# Nanobody Mutations Against a TnpB-Family Protein

The target is an RNA-guided endonuclease TnpB family protein from unclassified Exiguobacterium, possibly one domain of it.

Target sequence: MLKGYKYRLHPTAAQAEFLVRTIGCARFVYNKLLEDRIKIREEAKAGTGPKRKLPTPASYKPLFPFLAEADSLALANAKLHLDAAFAKFFAGTAGFPVFKSRRKARASYTTNNQHGTIRIEGDRVRLPKVGFIRFTQHRIFDGEIRSATVSMTKTGKFFVSLLVEQPDE

Starting nanobody: QVQLQESGGGLVQPGGSLRLSCAASGSTVDDSDVGWYRQAPGKQREPVAISLDNGVTFYAEPVKGRFTISRDNAQNKVYLQMNSLKPEDTAVYYCWLRSSVRGSTSWGQGTQVTVSS

Co-folded model of the target and the binder:
């Protein structure tokens, strides 16, 4: 079974800067992929220019090298989130995907556990690239951490939601 | 439509300073990712300084500590303060804006910066 556990993070100033950077980069990639997807569709309808394939998050790095400073799995997850938004649109259960603005969108990114890149040790949780961050664990769980979603409130507080695979009871 | 107009380029001696300005219309700078790119003769356009819409900044390694990107949301402008200029900073500098609301990417026409003694 999969269950989410949400905890308060207490990053250092340097860690907070990394988290904010990755949040911004994930939103940038989501929006840039949507822009390009719309442009590619319009080019195909008009018959203008060479046929283009959809870009990958990694393909943006030469022109947008600031993306290399973020958690790269957050960039990959931004594409998966856009893919899911289009799947819902084509299924008729949601409208056409919309661009995420700073004012409207949740300030968050999602990353994945790859052979222990997300784990808990004492009062700290390890996240990819940023390392161990102090957190308040008010609940203890058993199971395998699959992914983490980092979020920031409008008042600058940070949280992590861990998606945990647990044995059936 | 988003339009970008650069100003503030010119000829300056090594060690000098310039401040580039970019006036935006058709989109708000506050809701946008903004930046400056440059293209030297015979080279590809490269990023110089970028400010994401959440305030995160990026600086290319050759300009770190010498250049500063900033915004004026009230006047809808983006600035690049360039200090301690070197001959290798000689390029056409382009304002860049990506609107999170409109989903569009826009470039200015560019302003020439020449650093020469």
């Amino acid at each position: 079974m999969l269950k989410g556990y949400k905890y308060r993070l207490h990053p250092t100033a340097a860690q907070a800067e990394f988290l904010v950077r990755t949040i911004g980069c994930a939103r940038f990639v989501y929006n840039k992929l949507l822009e390009d997807r719309i442009k590619i569709r319009e080019e195909a309808k008009a018959g203008t220019g060479p046929k283009r394939k959809l870009p990958t998050p990694a393909s943006y790095k030469p022109l947008f090298p600031f993306l290399a400073e973020a958690d790269s799995l957050a960039l990959a997850n931004a594409k998966l989130h856009l893919d899911a938004a289009f799947a819902k649109f084509f299924a008729g259960t949601a409208g056409f995907p919309v661009f995420k603005s700073r004012r409207k969108a949740r300030a968050s990114y999602t990353t994945n556990n790859q052979h222990g890149t997300i784990r808990i040790e004492g009062d700290r949780v390890r996240l990819p690239k940023v390392g161990f961050i102090r957190f308040t664990q008010h609940r203890i769980f058993d199971g395998e951490i699959r992914s983490a979603t980092v979020s920031m409130t409008k008042t600058g507080k940070f949280f992590v939601s861990l998606l945990v695979e647990q044995p059936d009871e | 439509q988003v339009q970008l107009q650069e100003s503030g380029g010119g000829l300056v001696q090594p060690g000098g300073s310039l401040r580039l300005s970019c006036a935006a219309s058709g989109s708000t700078v506050d809701d946008s990712d903004v930046g400056w790119y440059r293209q030297a003769p015979g080279k590809q356009r490269e990023p110089v300084a970028i400010s994401l819409d959440n305030g995160v900044t990026f600086y290319a390694e050759p300009v770190k500590g010498r250049f500063t990107i900033s915004r004026d949301n009230a006047q809808n402008k983006v600035y690049l303060q360039m200090n301690s200029l070197k001959p290798e900073d000689t390029a056409v500098y382009y304002c860049w804006l990506r609107s999170s609301v409109r989903g569009s990417t826009s470039w200015g026409q560019g302003t020439q910066v020449t650093v020469s003694s």

Every structure and every effect on binding below is computed, not measured: a structure prediction model scores the interface, and the call rests on that score. Residues are numbered sequentially along each chain.

## CDR3 against the target's helices

What happens to predicted binding when W96, in the binder's CDR3, becomes arginine (W96R)?

Prediction: W96R is expected to hurt binding badly, so the starting design remains the best design so far. W96 rests on the target's F28 and F64, whereas R96 keeps only F64. The binder's Y37 also loses its side-chain H-bond to the backbone of the target's L63. A likely reason is that a charged chain suits this aromatic pair less well than tryptophan does.

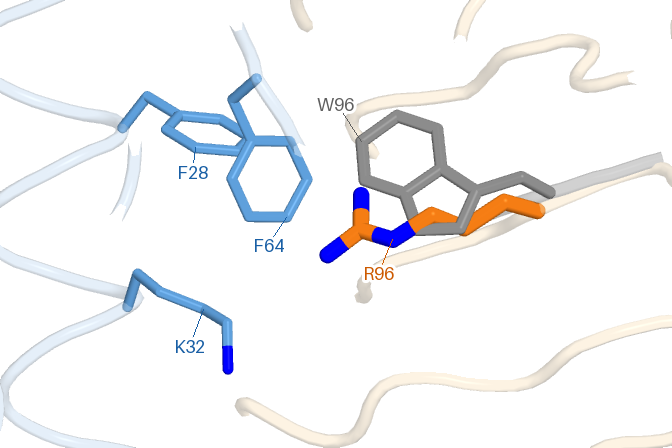
Close-up of W96R with the target's F28, K32 and F64; the old side chain is gray, the new one orange and the target's residues blue. These views use one predicted model apiece and draw its polar contacts as dashes; some don't hold up in repeat predictions, and the text doesn't count them.

Further along CDR3 sits S100, small and polar. How does the variant S100R compare?

Prediction: it is far inferior by the score, and S100 stays. The serine makes only slight contact with the target's N31, F99, K100 and S101. The new arginine lies against the target's R27, and two positive charges placed close together probably repel each other.

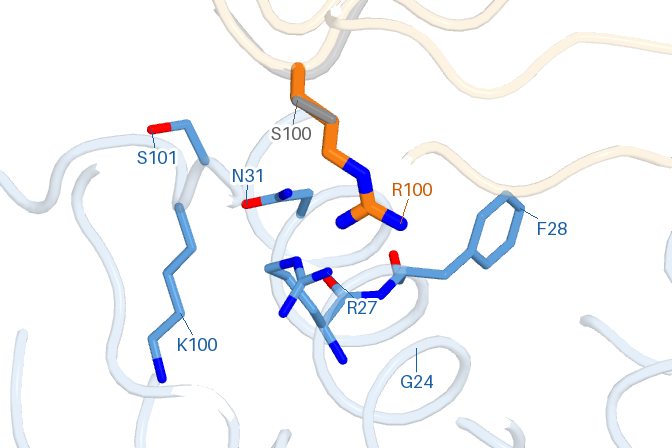
Close-up of S100R with the target's G24, R27, F28, N31, K100 and S101.

## L52 and the neighboring loops

One variant joins a CDR1 mutation to a CDR2 mutation: D31P+L52H. Does the pair help or hurt?

Prediction: the pair is expected to hurt, by a wide margin, and is not kept. In the best design so far, D31 forms a salt bridge with the target's R103, and L52 sits against G24 and F66. The variant's placement is too uncertain to read new contacts from. Proline cannot supply the lost negative charge, which may matter, but the two mutations cannot be separated.

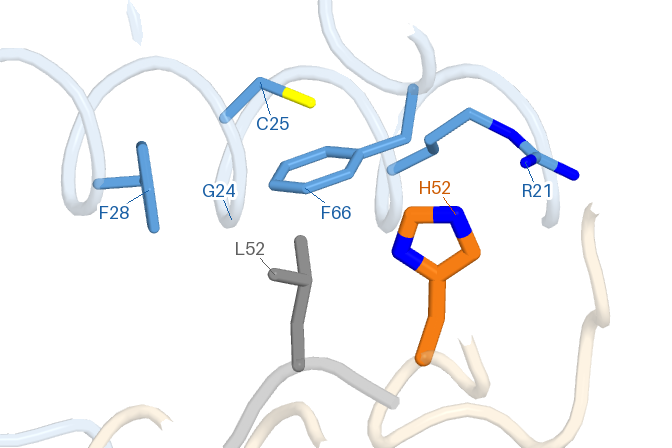
Close-up of L52H with the target's R21, G24, C25, F28 and F66.

L52V+S100Y trims a greasy CDR2 side chain and enlarges a CDR3 one. What is the predicted effect?

Prediction: strongly negative, so both original residues stay. L52 begins against the target's G24 and F66, while S100 has only light contacts. Once again the model does not settle on a trustworthy placement, so the contacts cannot explain the result or assign blame to either mutation.

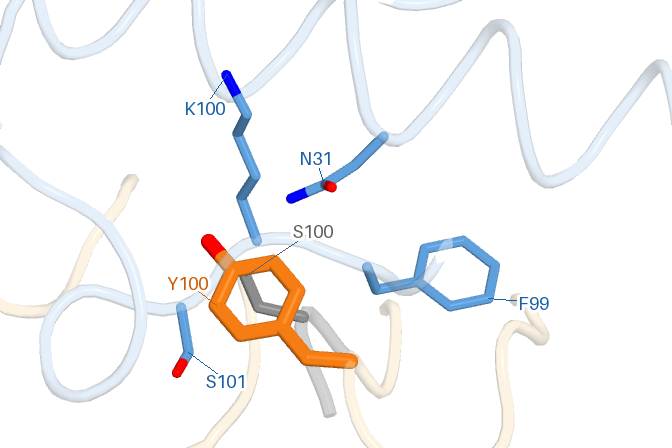
Close-up of S100Y with the target's N31, F99, K100 and S101.

## CDR3 position 100 and its partners

R98S+S100E removes a positive charge from CDR3 and adds a negative one two positions away. Is the exchange worthwhile?

Prediction: no, the pair is predicted to impair binding, and it is dropped. E100 does gain a salt bridge with the target's R27 and a side-chain H-bond to the backbone of R102. But S98 gives up R98's salt bridge with E35, its H-bond to the backbone of N31 and its contact with K32, keeping just a light touch on F28. The losses at 98 plausibly outweigh the gains at 100, though the mutations were not tested apart.

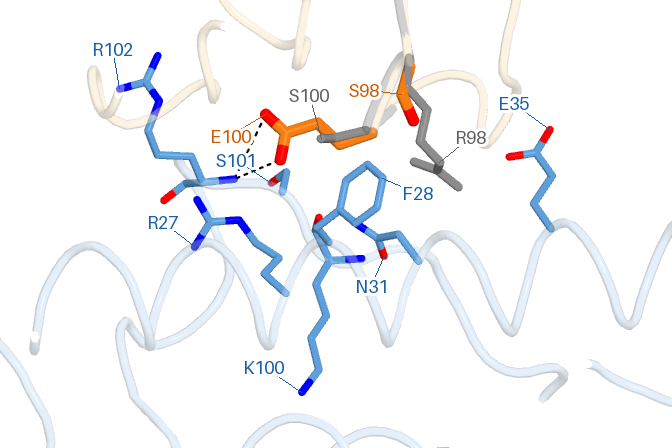
Close-up of S100E and R98S with the target's R27, F28, N31, E35, K100, S101 and R102.

T57L+S100N changes one residue in CDR2 and one in CDR3. Where does this variant land?

Prediction: it is superior by the score, and both mutations carry forward into a new best design so far. N100 forms an H-bond with the target's N31, which S100 only grazed. L57 keeps the backbone H-bond to R21 that T57 made. Asparagine's polar amide seems well matched to N31, but the credit belongs to the pair.

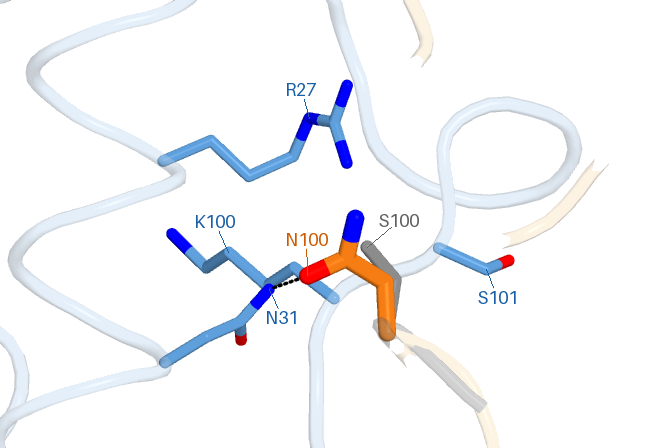
Close-up of S100N with the target's R27, N31, K100 and S101.

## CDR1 and CDR2

D33R+F58A reverses a charge in CDR1 and cuts away an aromatic ring in CDR2. How does it fare?

Prediction: a large predicted loss, so D33 and F58 stay. D33 touches the target's F28 only lightly, while F58 rests on P65 and F66. The variant's own pose is too doubtful to interpret. Alanine offers far less nonpolar surface than phenylalanine, a possible factor, though D33R may contribute as well.

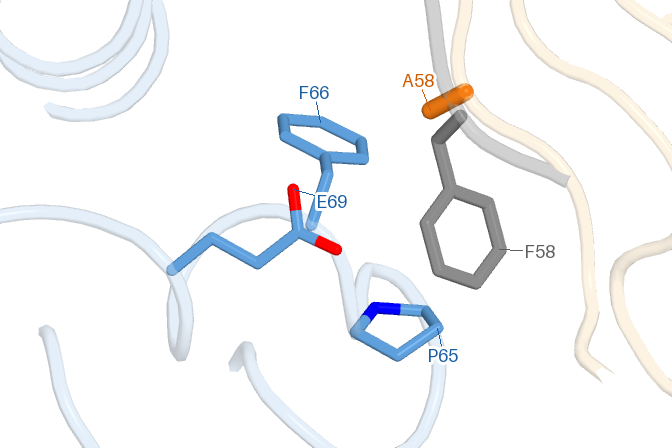
Close-up of F58A, with the variant laid onto the earlier design's pose, and the target's P65, F66 and E69.

What if D30 in CDR1 and N54 in CDR2 both lose their polar side chains, as D30P+N54A?

Prediction: the variant is inferior by the score and is set aside. D30 had salt bridges with the target's R102 and R103 and a backbone H-bond to R102; P30 has no lasting contact. A54 still grazes V20, G24 and R27, much as N54 did. The loss of negative charge beside two arginines is the likelier cause, although the mutations came together.

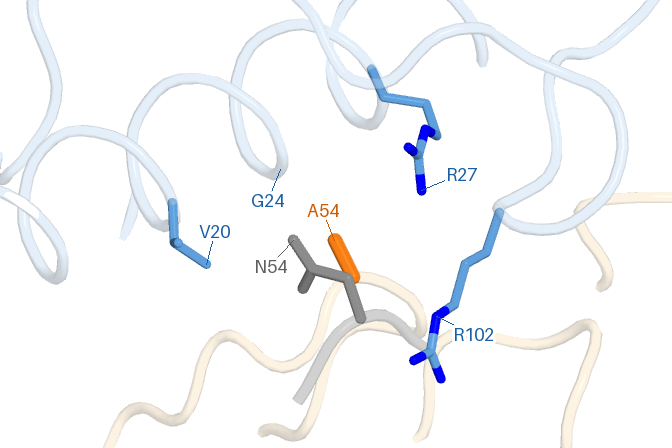
Close-up of N54A with the target's V20, G24, R27 and R102.

L57K+F58L alters two adjacent CDR2 residues. Does the score rise or fall?

Prediction: it falls; this pair is expected to hurt, and L57 and F58 remain. K57 loses the backbone H-bond to the target's R21. L58 still touches F66 but swaps P65 for R21. Elsewhere, the binder's R98 loses its salt bridge with E35. A positive lysine near R21 is a plausible drawback, but the pair leaves each mutation's share unknown.

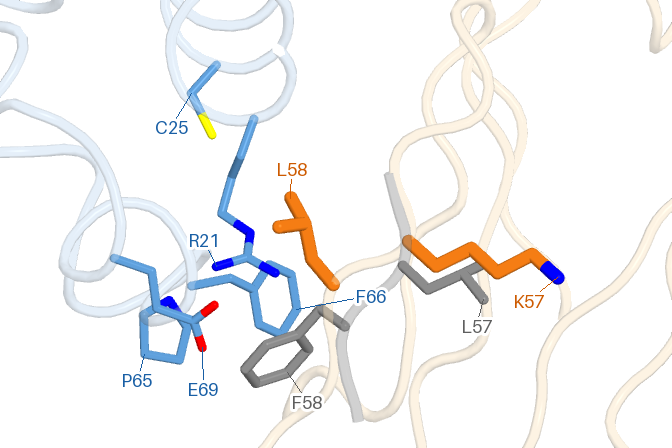
Close-up of F58L and L57K with the target's R21, C25, P65, F66 and E69.

## CDR3 from position 98 to 103

R98Y replaces a charged CDR3 side chain with an aromatic one that can still form H-bonds. What does the model make of it?

Prediction: R98Y is predicted to improve binding, and Y98 enters the best design so far. Because it is a single mutation, the gain is its own. Y98 still lies against the target's F28, N31 and K32 and keeps the side-chain H-bond to the backbone of N31. An H-bond to E35 replaces the salt bridge, while the binder's T105 loses its H-bonds to E35. Tyrosine probably suits this mixed patch because it is both aromatic and polar.

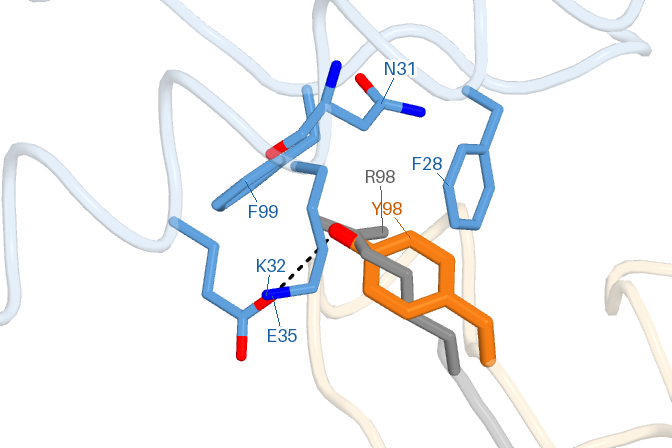
Close-up of R98Y with the target's F28, N31, K32, E35 and F99.

R102T+G103K moves a positive charge one step along the binder's CDR3. Is that tolerated?

Prediction: apparently not; the variant is far inferior by the score, and the binder keeps R102 and G103. Both residues had only light contacts, R102 with the target's F99 and G103 with E35 and F99. The variant has no dependable placement, so its contacts give no explanation.

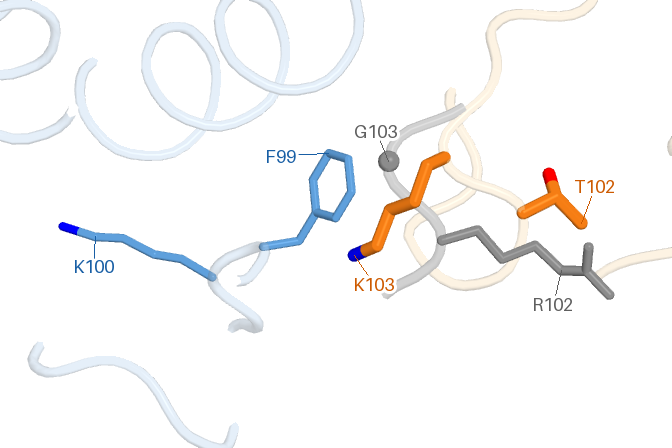
Close-up of G103K and R102T with the target's F99 and K100.

## Acidic residues and loop edges

D53Q keeps a polar side chain in CDR2 but removes its charge. How much does that matter?

Prediction: a great deal. D53Q alone is expected to hurt badly, and D53 stays. The aspartate forms a salt bridge with the target's R27, along with a backbone H-bond to R102 and contact against that residue. In the variant the binder adopts a different pose, and Q53 has no steady hold on the target. Neutral glutamine cannot replace the salt bridge, which is the probable reason.

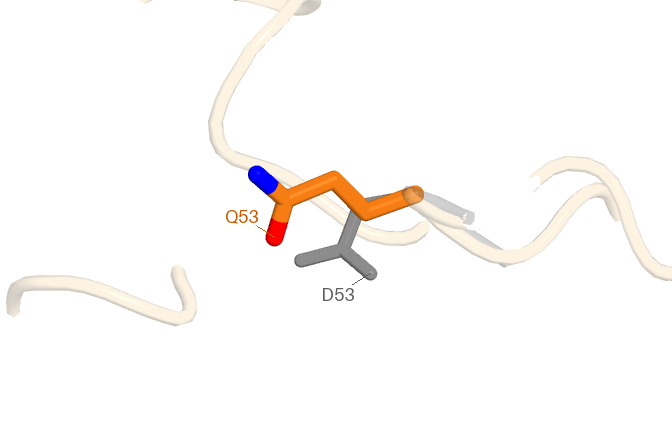
Close-up of D53Q, with the old binder laid onto the new pose; no target residue is close enough to be drawn.

D31W+N100T puts a large aromatic in CDR1 and a shorter polar residue in CDR3. Better or worse?

Prediction: much worse by the score, so neither mutation is kept. W31 still lies against the target's R103 but lacks D31's salt bridge with it. T100 touches S101 and loses N100's H-bond to N31. Losing both polar links may explain the drop, without showing which counts more.

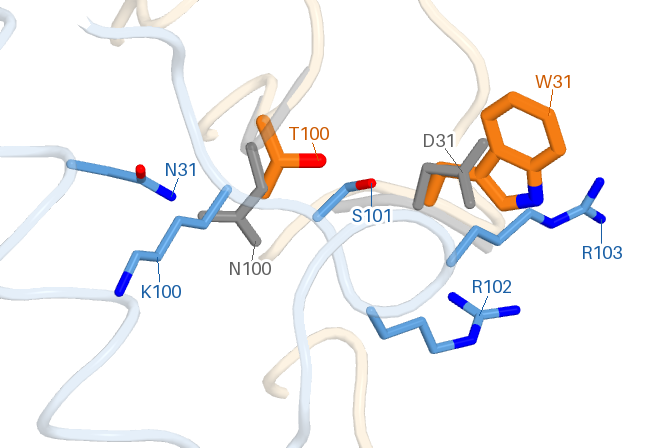
Close-up of N100T and D31W with the target's N31, K100, S101, R102 and R103.

N54D+T105E introduces two acids, one in CDR2 and one late in CDR3. What follows?

Prediction: a predicted loss, though not among the largest; N54 and T105 remain. N54's side-chain H-bond to the backbone of the target's V20 disappears, leaving D54 with slight contacts. E105, like T105, only skims K32 and E35, now with F64 as well. The missing H-bond is a reasonable suspect, but the result belongs to both mutations.

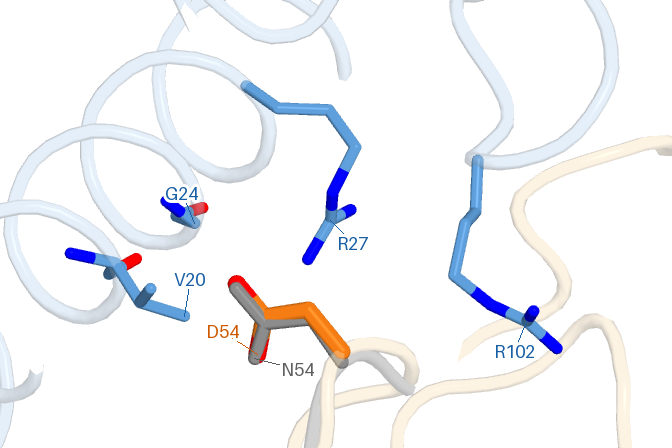
Close-up of N54D with the target's V20, G24, R27 and R102.

D30F+T105P replaces a CDR1 acid with an aromatic and stiffens the chain at 105. Does the interface hold?

Prediction: it does not, and the predicted effect is strongly negative. D30 and T105 are retained. F30 has none of D30's salt bridges with the target's R102 and R103, nor its backbone H-bond to R102, and P105 has no lasting contact. As phenylalanine is uncharged, it cannot pair with those arginines, a likely part of the loss.

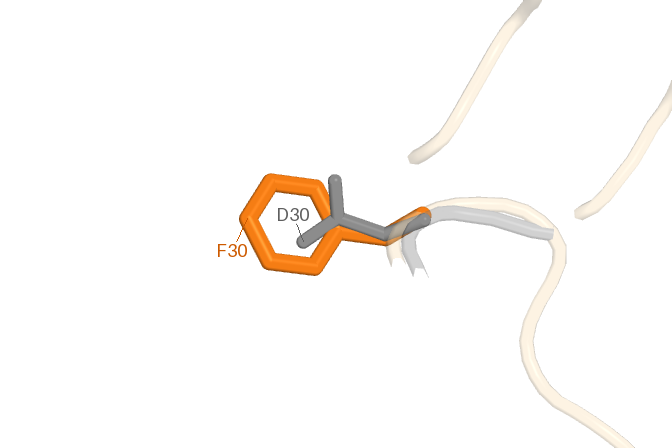
Close-up of D30F, with the old binder laid onto the new pose; no target residue is close enough to be drawn.

## CDR1, CDR2 and CDR3 around the central helices

D33N+V56A neutralizes a CDR1 residue and shortens a CDR2 one. What is the outcome?

Prediction: the pair is expected to help, and N33 and A56 join the best design so far. N33 touches the target's F28 as lightly as D33 did, and A56 still rests on V20 and R21. Nearby, L52 gains C25 but loses F66, while F58 gains R21 and C25 but loses P65. Alanine's small side chain is evidently enough at 56; the contacts do not show which mutation brings the gain.

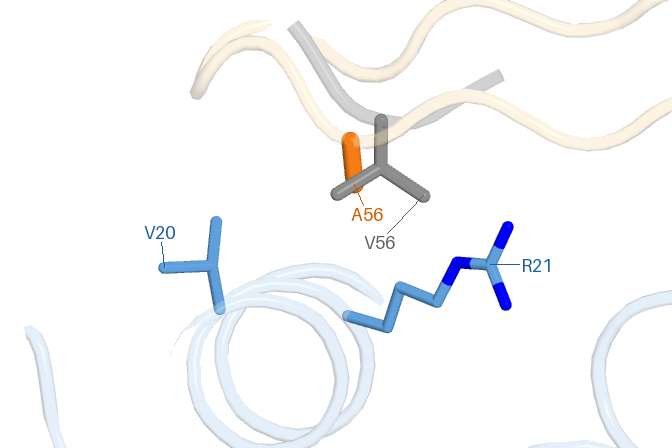
Close-up of V56A with the target's V20 and R21.

N33L+R102Q adds a greasy side chain in CDR1 and removes a charge from the binder's CDR3. Does either change register?

Prediction: the score is essentially unchanged, so N33 and R102 stay. L33 gains fuller contact with the target's F28 and F66, and Q102 grazes F99 just as R102 did. Meanwhile, L52 loses C25, A56 loses V20 and F58 loses R21. These losses may offset the new nonpolar contact.

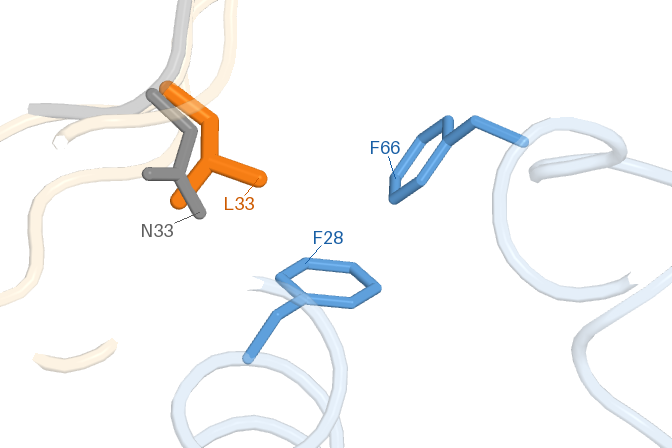
Close-up of N33L with the target's F28 and F66.

L52V+N100F pairs a smaller CDR2 side chain with a bulky aromatic in CDR3. How does it compare?

Prediction: it is far inferior by the score, and L52 and N100 are kept. V52 touches the target's F66 instead of G24 and C25. F100 lies against R27 and F28 but gives up the H-bond to N31, which phenylalanine's nonpolar side chain cannot make. The backbone H-bond from L57 to R21 is lost too. Neither mutation can be blamed alone.

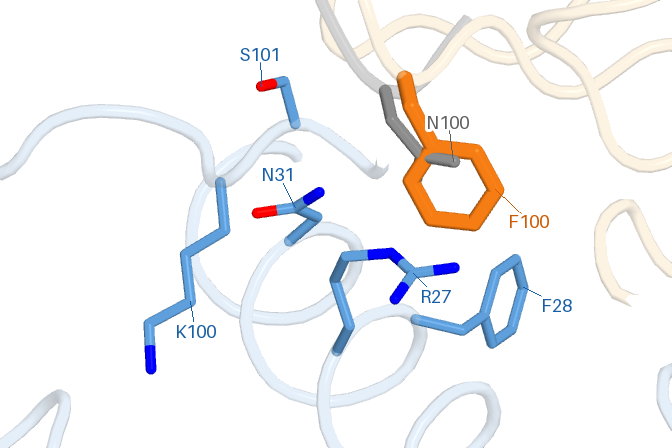
Close-up of N100F with the target's R27, F28, N31, K100 and S101.

## The resulting design

The overall best is the variant carrying D33N+V56A+T57L+R98Y+S100N, predicted to be far superior to the starting design.

Final nanobody: QVQLQESGGGLVQPGGSLRLSCAASGSTVDDSNVGWYRQAPGKQREPVAISLDNGALFYAEPVKGRFTISRDNAQNKVYLQMNSLKPEDTAVYYCWLYSNVRGSTSWGQGTQVTVSS

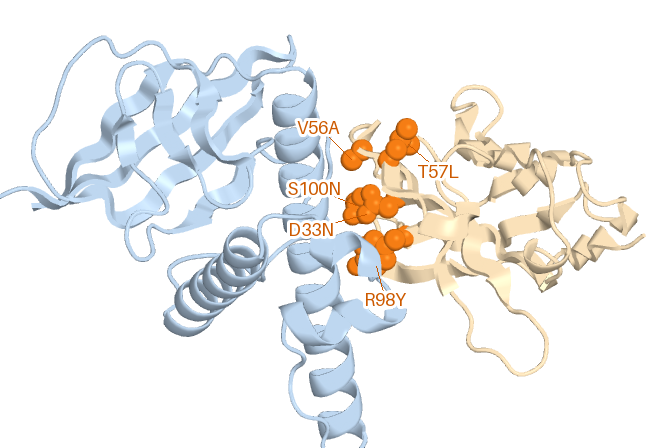
The whole final complex, with the target pale blue, the binder pale orange and the side chains that differ from the start shown as orange spheres.

## What this target wants from a binder

The predictions favor acids facing the target's arginines. D53, which pairs with R27, has the clearest support, since D53Q fails alone. D30 pairs with R102, and both variants that remove it score worse, though always with a partner mutation. D31 follows the same pattern, with the same doubt.

In CDR3, they favor an aromatic at 96 against F28 and F64, and tyrosine at 98, which combines ring contact with H-bonds to N31 and E35. At 100, asparagine fits best so far, through its H-bond to N31. Arginine is a poor choice there, close to R27, and the larger or different side chains tried at 100 also score worse, though in combinations.

In CDR2, they favor keeping L52 and F58 as nonpolar contacts and N54 for its link to V20's backbone, although no single mutation isolates these. Alanine at 56 and leucine at 57 are accepted within improved pairs. Position 33 seems tolerant of asparagine or leucine, while arginine appears only in a failed pair.

What to avoid, then, is positive charge near R27 and probably near R21, loss of the acids facing the arginines, and changes at the binder's R102 and G103 together.